# Side-chain choices for a minibinder against McjD

A loop tyrosine, with an aspartate beside it and a phenylalanine just beyond, offers a binder both a ring to lean on and a hydroxyl to hydrogen-bond with. It belongs to the ABC transporter domain of McjD, the Escherichia coli protein that exports microcin J25.

Target sequence: LSIRELSFSYSDDKKILNSVSLDLFTGKMYSLTGPSGSGKSTLVKIISGYYKNYFGDIYLNDISLRNISDEDLNDAIYYLTQDDYIFMDTLRFNLRLANYDASENEIFKVLKLANLSVVNNEPVSLDTHLINRGNNYSGGQKQRISLARLFLRKPAIIIIDEATSALDYINESEILSSIRTHFPDALIINISHRINLLECSDCVYVLNEGNIVASGHFRDLMVSNEYISGLASV

Starting minibinder, 69 residues long: MEEEIERLFEEGAAYIRSEDLASLFEAFMRIAKLIKFVDDEAARKYFIKFGRYVFRYNLIDIFQRQRNQ

The two are predicted to dock like this:
């Protein structure tokens, strides 16, 4: 993913992103951090195809984002969240949304990876109906359905946004390790201020007021960047 | 049956462009019910398209909540 001189504003008054350029390579994990209002979520919305009225160029494997259909972009990018919609239908129905052609063996393998292969001390049935938007499952089990969909969809780009993911500390580490193990070629974009995720990243980008003001490994930025060193002191 | 499903997908595309999530959700619920009654070849085609639209809905829903904050 290559971003070149990206600029964006919601109105003519204020630029949210001001000539941002960065390169994000497959098989790497990147953290995007910075103070509130720095443009982090706007950048992600543009990469996801939500905002299209921007200046500059974005390339996914040398193909302009402007020439990629919404359907192809949706196939390539997965936004990991606990707020995925769950239909009042079977577990099979809800998982097949991610990959219709997946075999039953593949589905059960994915359920095991997502720690959803056993519910109420019994092996899960794919024909179990999810009641009241999945309320017969706990909130953590519903989050694991979203993780199972990730493993079935096999995206090229995985976006993890701290604001929309309710991953707990222990579960977060297991999930990231599993993702990196099963998708070694995927690009992971992590929107976070959590020190342990910044440390694990191959590169950290610091945004401020629509500009990339620093980049590098977390340990180097701890010395050279006041925002990053401030995160460690709290 | 297939004609109604195609119509609902066209309506959904318009609702995506206008960011009318309530109408888009209603269209999705109707598609989810009808897709069970088409033959296996048609079911695969429509289910793949339906899945893509559901994931698009999830993104728009998340991003609209962020914008309203």
């Amino acid at each position: 993913l290559s971003i070149r001189e990206l600029s964006f504003s919601y109105s003519d008054d204020k630029k949210i992103l001001n000539s941002v350029s960065l390169d994000l390579f497959t098989g790497k994990m990147y953290s995007l951090t910075g103070p509130s209002g720095s443009g982090k979520s706007t950048l992600v919305k543009i990469i996801s195809g939500y905002y299209k009225n921007y200046f500059g160029d974005i390339y996914l494997n040398d193909i302009s984002l402007r020439n990629i259909s919404d359907e192809d972009l949706n196939d390539a990018i997965y936004y990991l969240t606990q707020d995925d919609y769950i239909f009042m239908d079977t577990l099979r129905f809800n998982l097949r949304l991610a990959n219709y052609d997946a075999s039953e063996n593949e589905i059960f393998k994915v359920l095991k990876l997502a720690n959803l292969s056993v519910v109420n001390n019994e092996p899960v049935s794919l024909d179990t109906h999810l009641i009241n938007r999945g309320n017969n499952y706990s909130g953590g089990q519903k989050q694991r359905i979203s993780l199972a969909r990730l493993f079935l969809r096999k995206p090229a780009i995985i976006i993890i946004d701290e604001a929309t993911s309710a991953l707990d500390y222990i579960n977060e580490s297991e999930i990231l390790s599993s993702i990196r193990t099963h998708f070694p070629d995927a690009l992971i974009i992590n929107i976070s201020h959590r020190i342990n995720l910044l440390e694990c990243s191959d590169c950290v980008y610091v945004l401020n007021e629509g500009n990339i003001v620093a980049s590098g490994h977390f340990r180097d930025l701890m010395v050279s960047n006041e925002y990053i060193s401030g995160l460690a002191s709290v | 049956m297939e004609e109604e499903i195609e119509r609902l997908f066209e309506e959904g595309a318009a609702y995506i462009r206008s960011e009318d999530l309530a109408s888009l959700f209603e269209a999705f619920m109707r598609i989810a019910k009808l897709i069970k009654f088409v033959d296996d070849e048609a079911a695969r085609k429509y289910f793949i398209k339906f899945g893509r639209y559901v994931f698009r809905y999830n993104l728009i829903d998340i991003f609209q909540r962020q914008r309203n904050q």

All structures here were modeled, and their effects on binding are predictions that no experiment has checked. Each variant was built from, and compared with, the best design so far, called the parent.

## 1. F25->E

F25->E, in the binder's second helix, was predicted to strengthen binding. Phenylalanine had simply rested against target Y85. Glutamate kept that contact while adding a hydrogen bond to Y85 and a salt bridge to target R133, suggesting that this spot suits an acidic group. The variant became the parent.

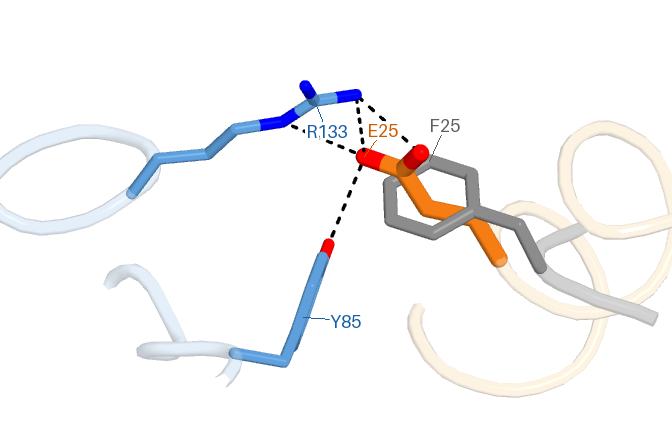
F25->E beside Y85 and R133, with the old side chain in gray, the new one in orange and target residues in blue. Dashes in these pictures mark polar contacts in a single prediction; a bond that most other predictions lack is treated as absent in the text.

## 2. L59->Y

In the third helix, L59->Y was expected to hurt slightly. Both residues touched target Y79, and tyrosine also hydrogen-bonded to the backbone of target I77. That bond may not have repaid the cost of fitting a larger ring. Leucine stayed.

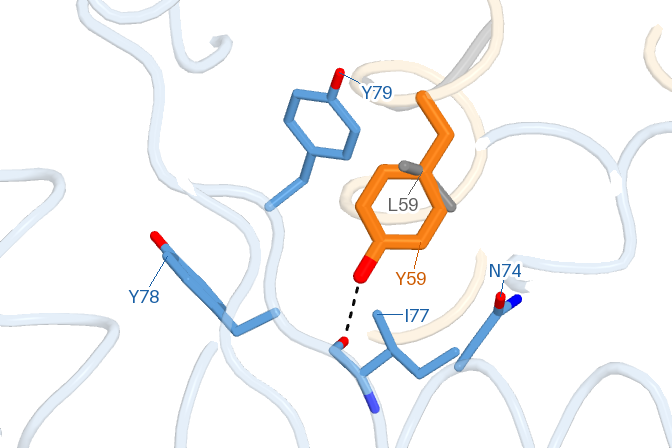
L59->Y with target N74, I77, Y78 and Y79.

## 3. F55->R

Stronger binding was predicted for F55->R, also in the third helix. Phenylalanine had lain against target Y78, A98, R149 and R153. Arginine still met Y78 and R153, and added a hydrogen bond to target N74 and a salt bridge to D75. These polar partners apparently outweighed the like charge of R153, and the replacement was kept.

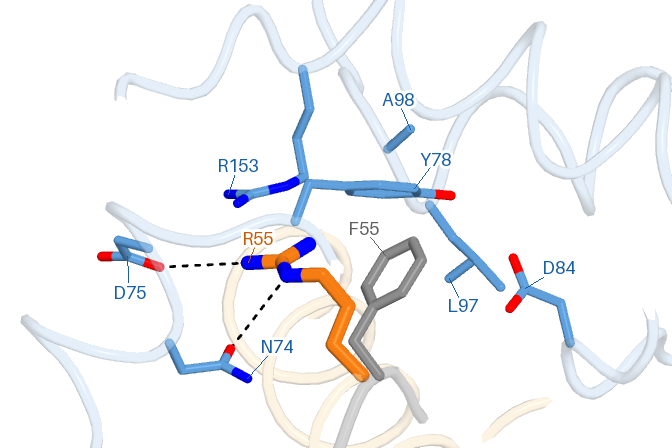
F55->R among target residues including N74, D75, Y78 and R153.

## 4. K36->H

K36->H, in the second helix, left predicted binding about the same. Histidine traded lysine's salt bridge with target D89 for a hydrogen bond and stayed against target F93, seemingly an even exchange. The parent was retained.

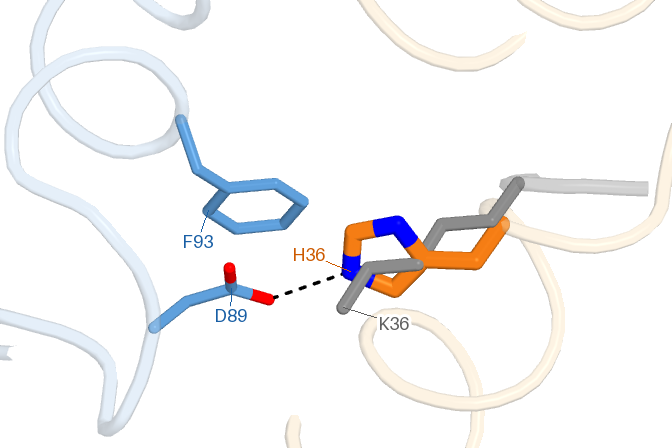
K36->H next to target D89 and F93.

## 5. Q66->W

Near the end of the third helix, Q66->W was expected to make little difference. Glutamine had hydrogen-bonded to target K45, whereas tryptophan lay against target S41, D161 and I191. The new packing may have only offset the lost bond, and glutamine remained.

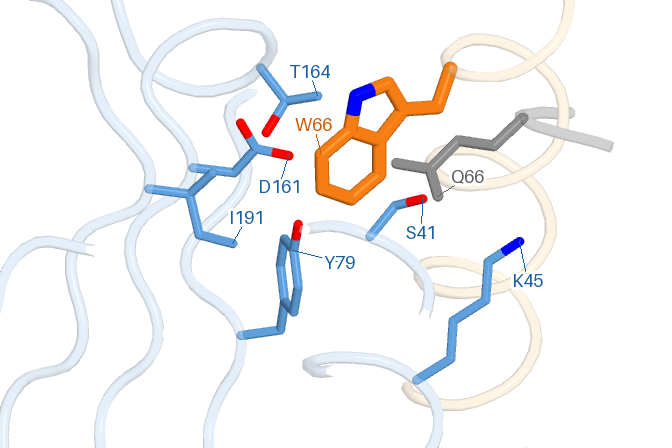
Q66->W with target residues including S41, K45, D161 and I191.

## 6. E25->L, R44->V and Y57->M

Together, E25->L in the second helix and R44->V and Y57->M in the third were predicted to weaken binding greatly. In the parent, E25 and Y57 had met target Y85, while R44 touched target Y100 and formed a salt bridge with D101. The variant could not be placed reliably on the target, so its contacts were unknown. Losing polar groups is a plausible cause, but no single replacement can be blamed. None was kept.

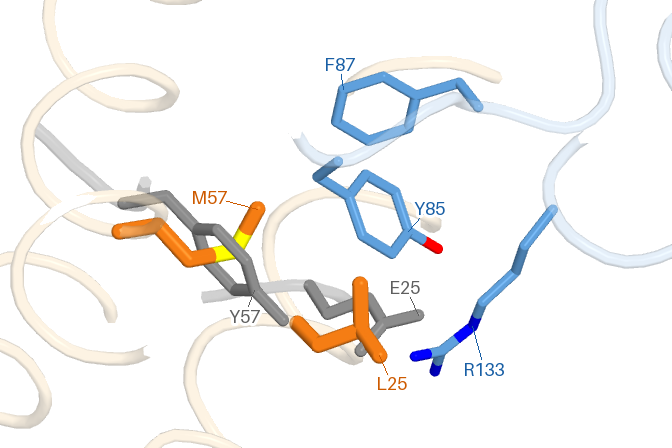
E25->L and Y57->M with target Y85, F87 and R133.

## 7. L24->F

L24->F, in the second helix, was expected to hurt and was dropped. Neither side chain touched the target consistently, so direct contacts do not explain the result. The larger ring may have disturbed the binder's own packing.

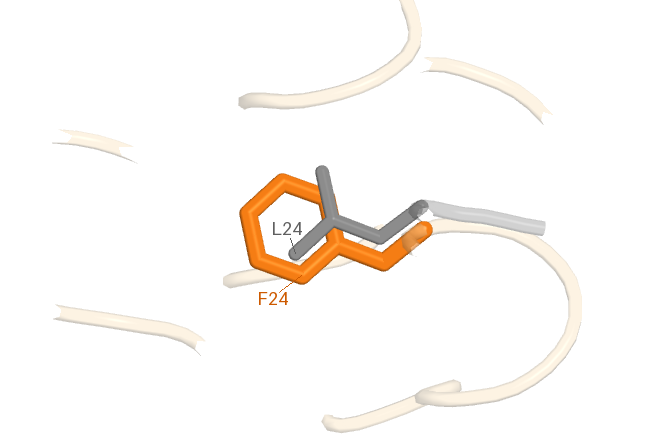
L24->F, with no target residue near enough to show.

## 8. F63->Q

Predicted binding hardly moved with F63->Q in the third helix. Phenylalanine had contacted target K45, Y50 and Y79. Glutamine lost Y79 but hydrogen-bonded to target K45 and Y51, perhaps compensating for the missing ring. The parent kept phenylalanine.

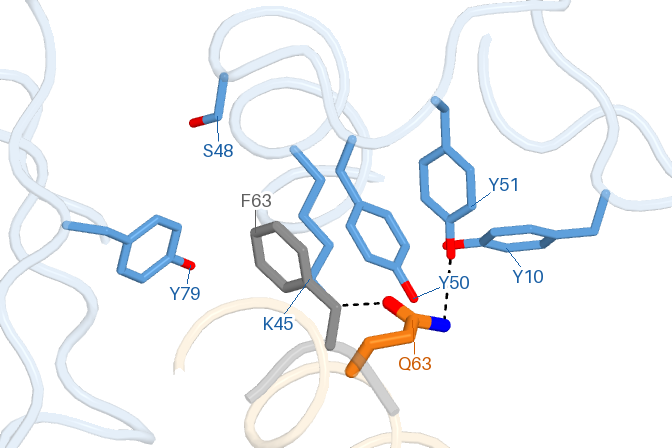
F63->Q among target residues including K45, Y50, Y51 and Y79.

## 9. R56->L

R56->L, in the third helix, was expected neither to help nor to hurt. Arginine had formed a salt bridge with target D70 and leaned on N74, which leucine only grazed. That bridge also came and went in other variants, suggesting it contributed little. The replacement was not adopted.

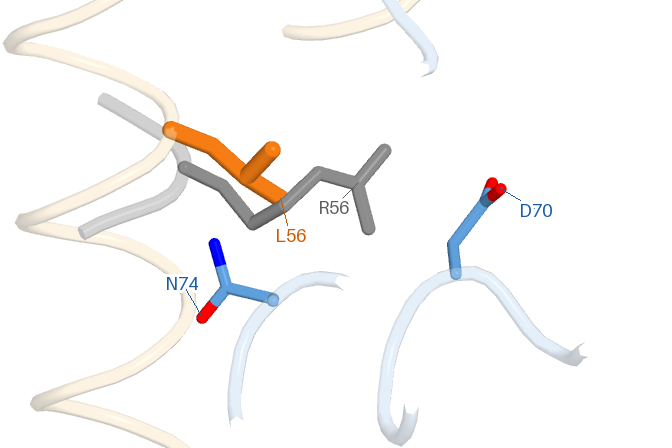
R56->L beside target D70 and N74.

## 10. R65->H

No real change in binding was predicted for R65->H, late in the third helix. Arginine's salt bridge to target D83 disappeared, and histidine found no lasting partner. Salt bridges often add little when water competes for their charges, which may apply here. Arginine stayed.

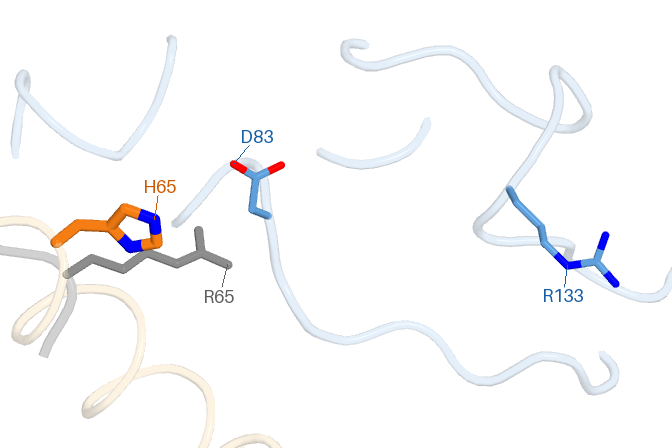
R65->H with target D83 and R133.

## 11. F50->V

The third-helix replacement F50->V was predicted to be roughly neutral. Valine still reached target F87 but lost phenylalanine's contact with target L97, so a large ring seemed dispensable. The parent stood.

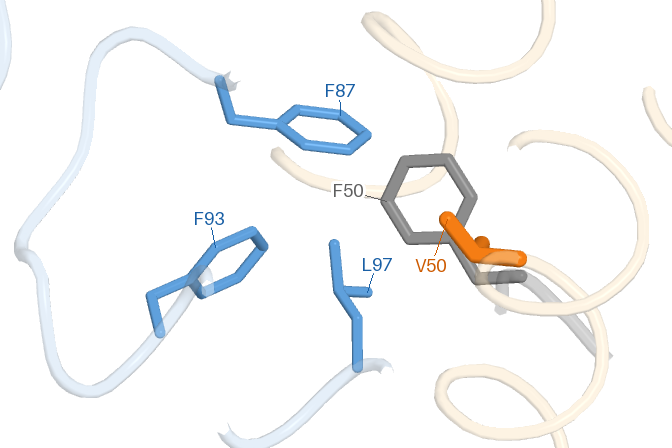
F50->V near target F87, F93 and L97.

## 12. E25->K

Reversing a second-helix charge with E25->K was predicted to weaken binding. Lysine still lay against target Y85 but lacked glutamate's hydrogen bond. A positive charge near target R133 may also have been unfavorable, although glutamate's salt bridge to it appeared in only some models. Glutamate was retained.

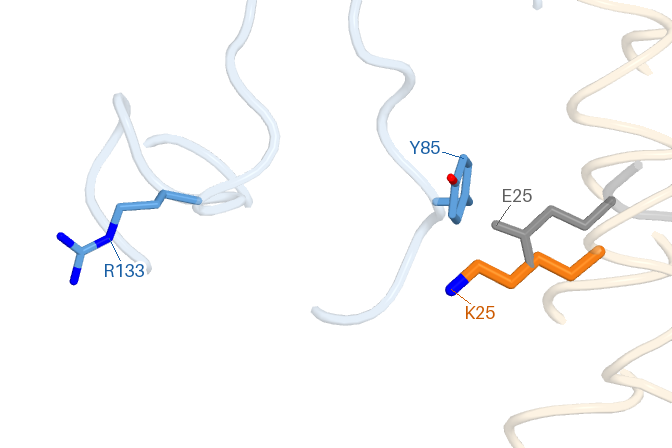
E25->K beside target Y85 and R133.

## 13. F28->M, K36->H and F50->L

Combining F28->M and K36->H in the second helix with F50->L in the third was expected to help. Methionine kept the old contact with target F87 and also reached Y85. Histidine again exchanged the salt bridge to target D89 for a hydrogen bond, and leucine preserved the contacts with target F87 and L97.

More flexible side chains may have fitted better around target F87. However, K36->H had been neutral alone and the others were not isolated, so the credit belongs to the set. All three were carried forward.

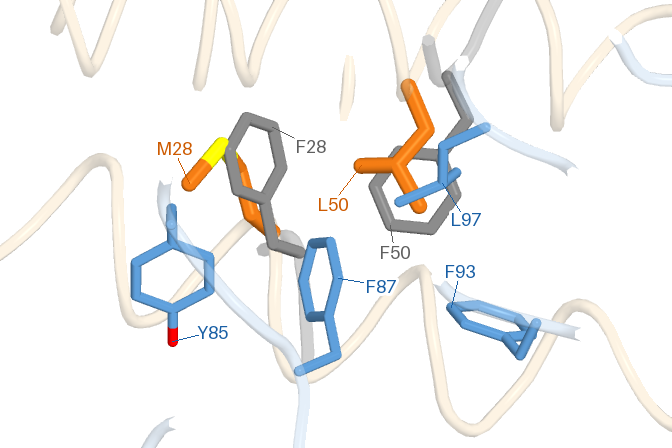
F50->L and F28->M with target Y85, F87, F93 and L97.

## 14. R52->Y

Slightly weaker binding was predicted for R52->Y in the third helix. Arginine had formed salt bridges with target E71 and D75, while tyrosine only rested against target D70, E71 and N74. This acidic patch probably favors a positive charge, and arginine stayed.

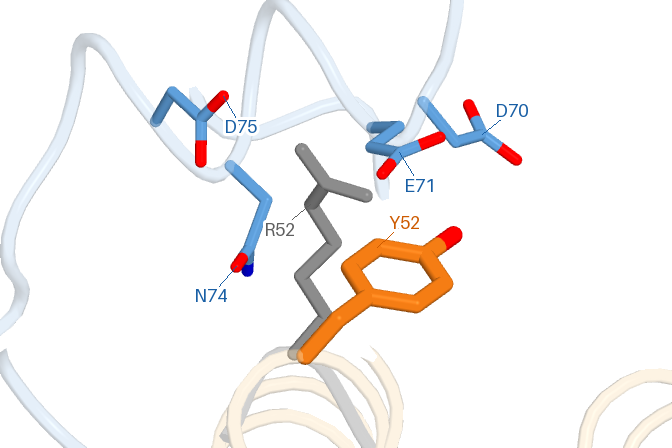
R52->Y with target D70, E71, N74 and D75.

## 15. F47->M

F47->M, in the third helix, was expected to help slightly and was kept. Methionine touched the same target residues as phenylalanine: F93, R96, L97 and Y100. Binder R52 also gained a contact with target N74, but the contacts offer no clear explanation for the small gain.

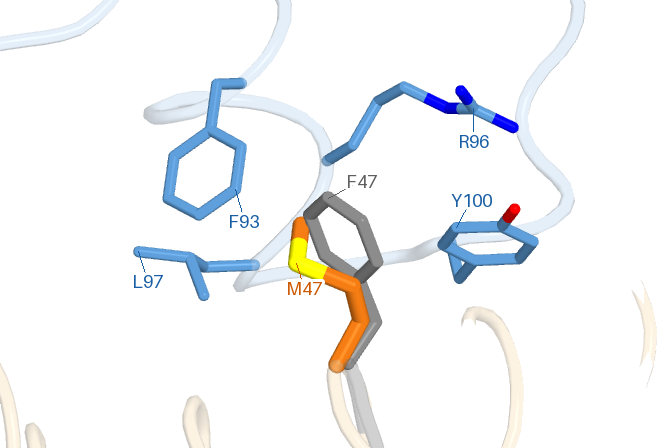
F47->M against target F93, R96, L97 and Y100.

## What McjD wants from a binder

Variant 15 was the best design overall, carrying F25->E, F28->M, K36->H, F47->M, F50->L and F55->R. It was predicted to bind far better than the start, and its interface was modeled with confidence.

Final sequence: MEEEIERLFEEGAAYIRSEDLASLEEAMMRIAKLIHFVDDEAARKYMIKLGRYVRRYNLIDIFQRQRNQ

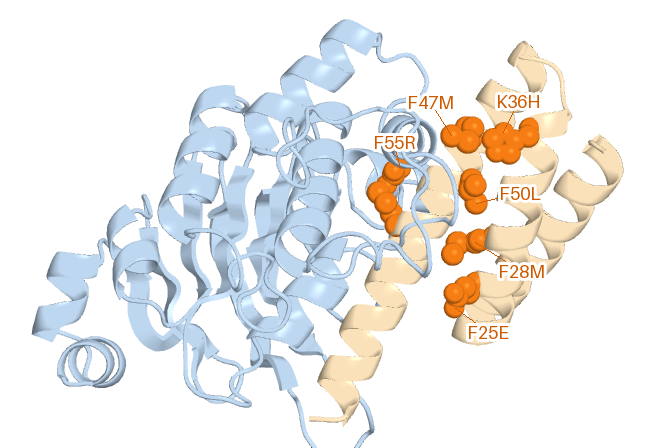
The final complex, with the target in pale blue, the binder in pale orange and side chains that differ from the start as orange spheres.

The predictions favor a hydrophobic center, with binder M28, A32, M47, L50 and V54 covering the target patch around F87, F93 and L97. Aromatic rings were not required there: methionine and leucine served well.

Around that center, they favor matched polar groups on the binder: glutamate at 25 facing target Y85, and arginines at 52 and 55 facing the target helix that carries E71, N74 and D75. Binder R44 and Y57 also contacted the target, though neither was changed alone. Positions 36, 56, 63, 65 and 66 each tolerated the alternative tried.

The models argue against lysine or phenylalanine at binder position 25, phenylalanine at 24 or 55 and, more mildly, tyrosine at 52 or 59. They most strongly disfavor making positions 25, 44 and 57 nonpolar together.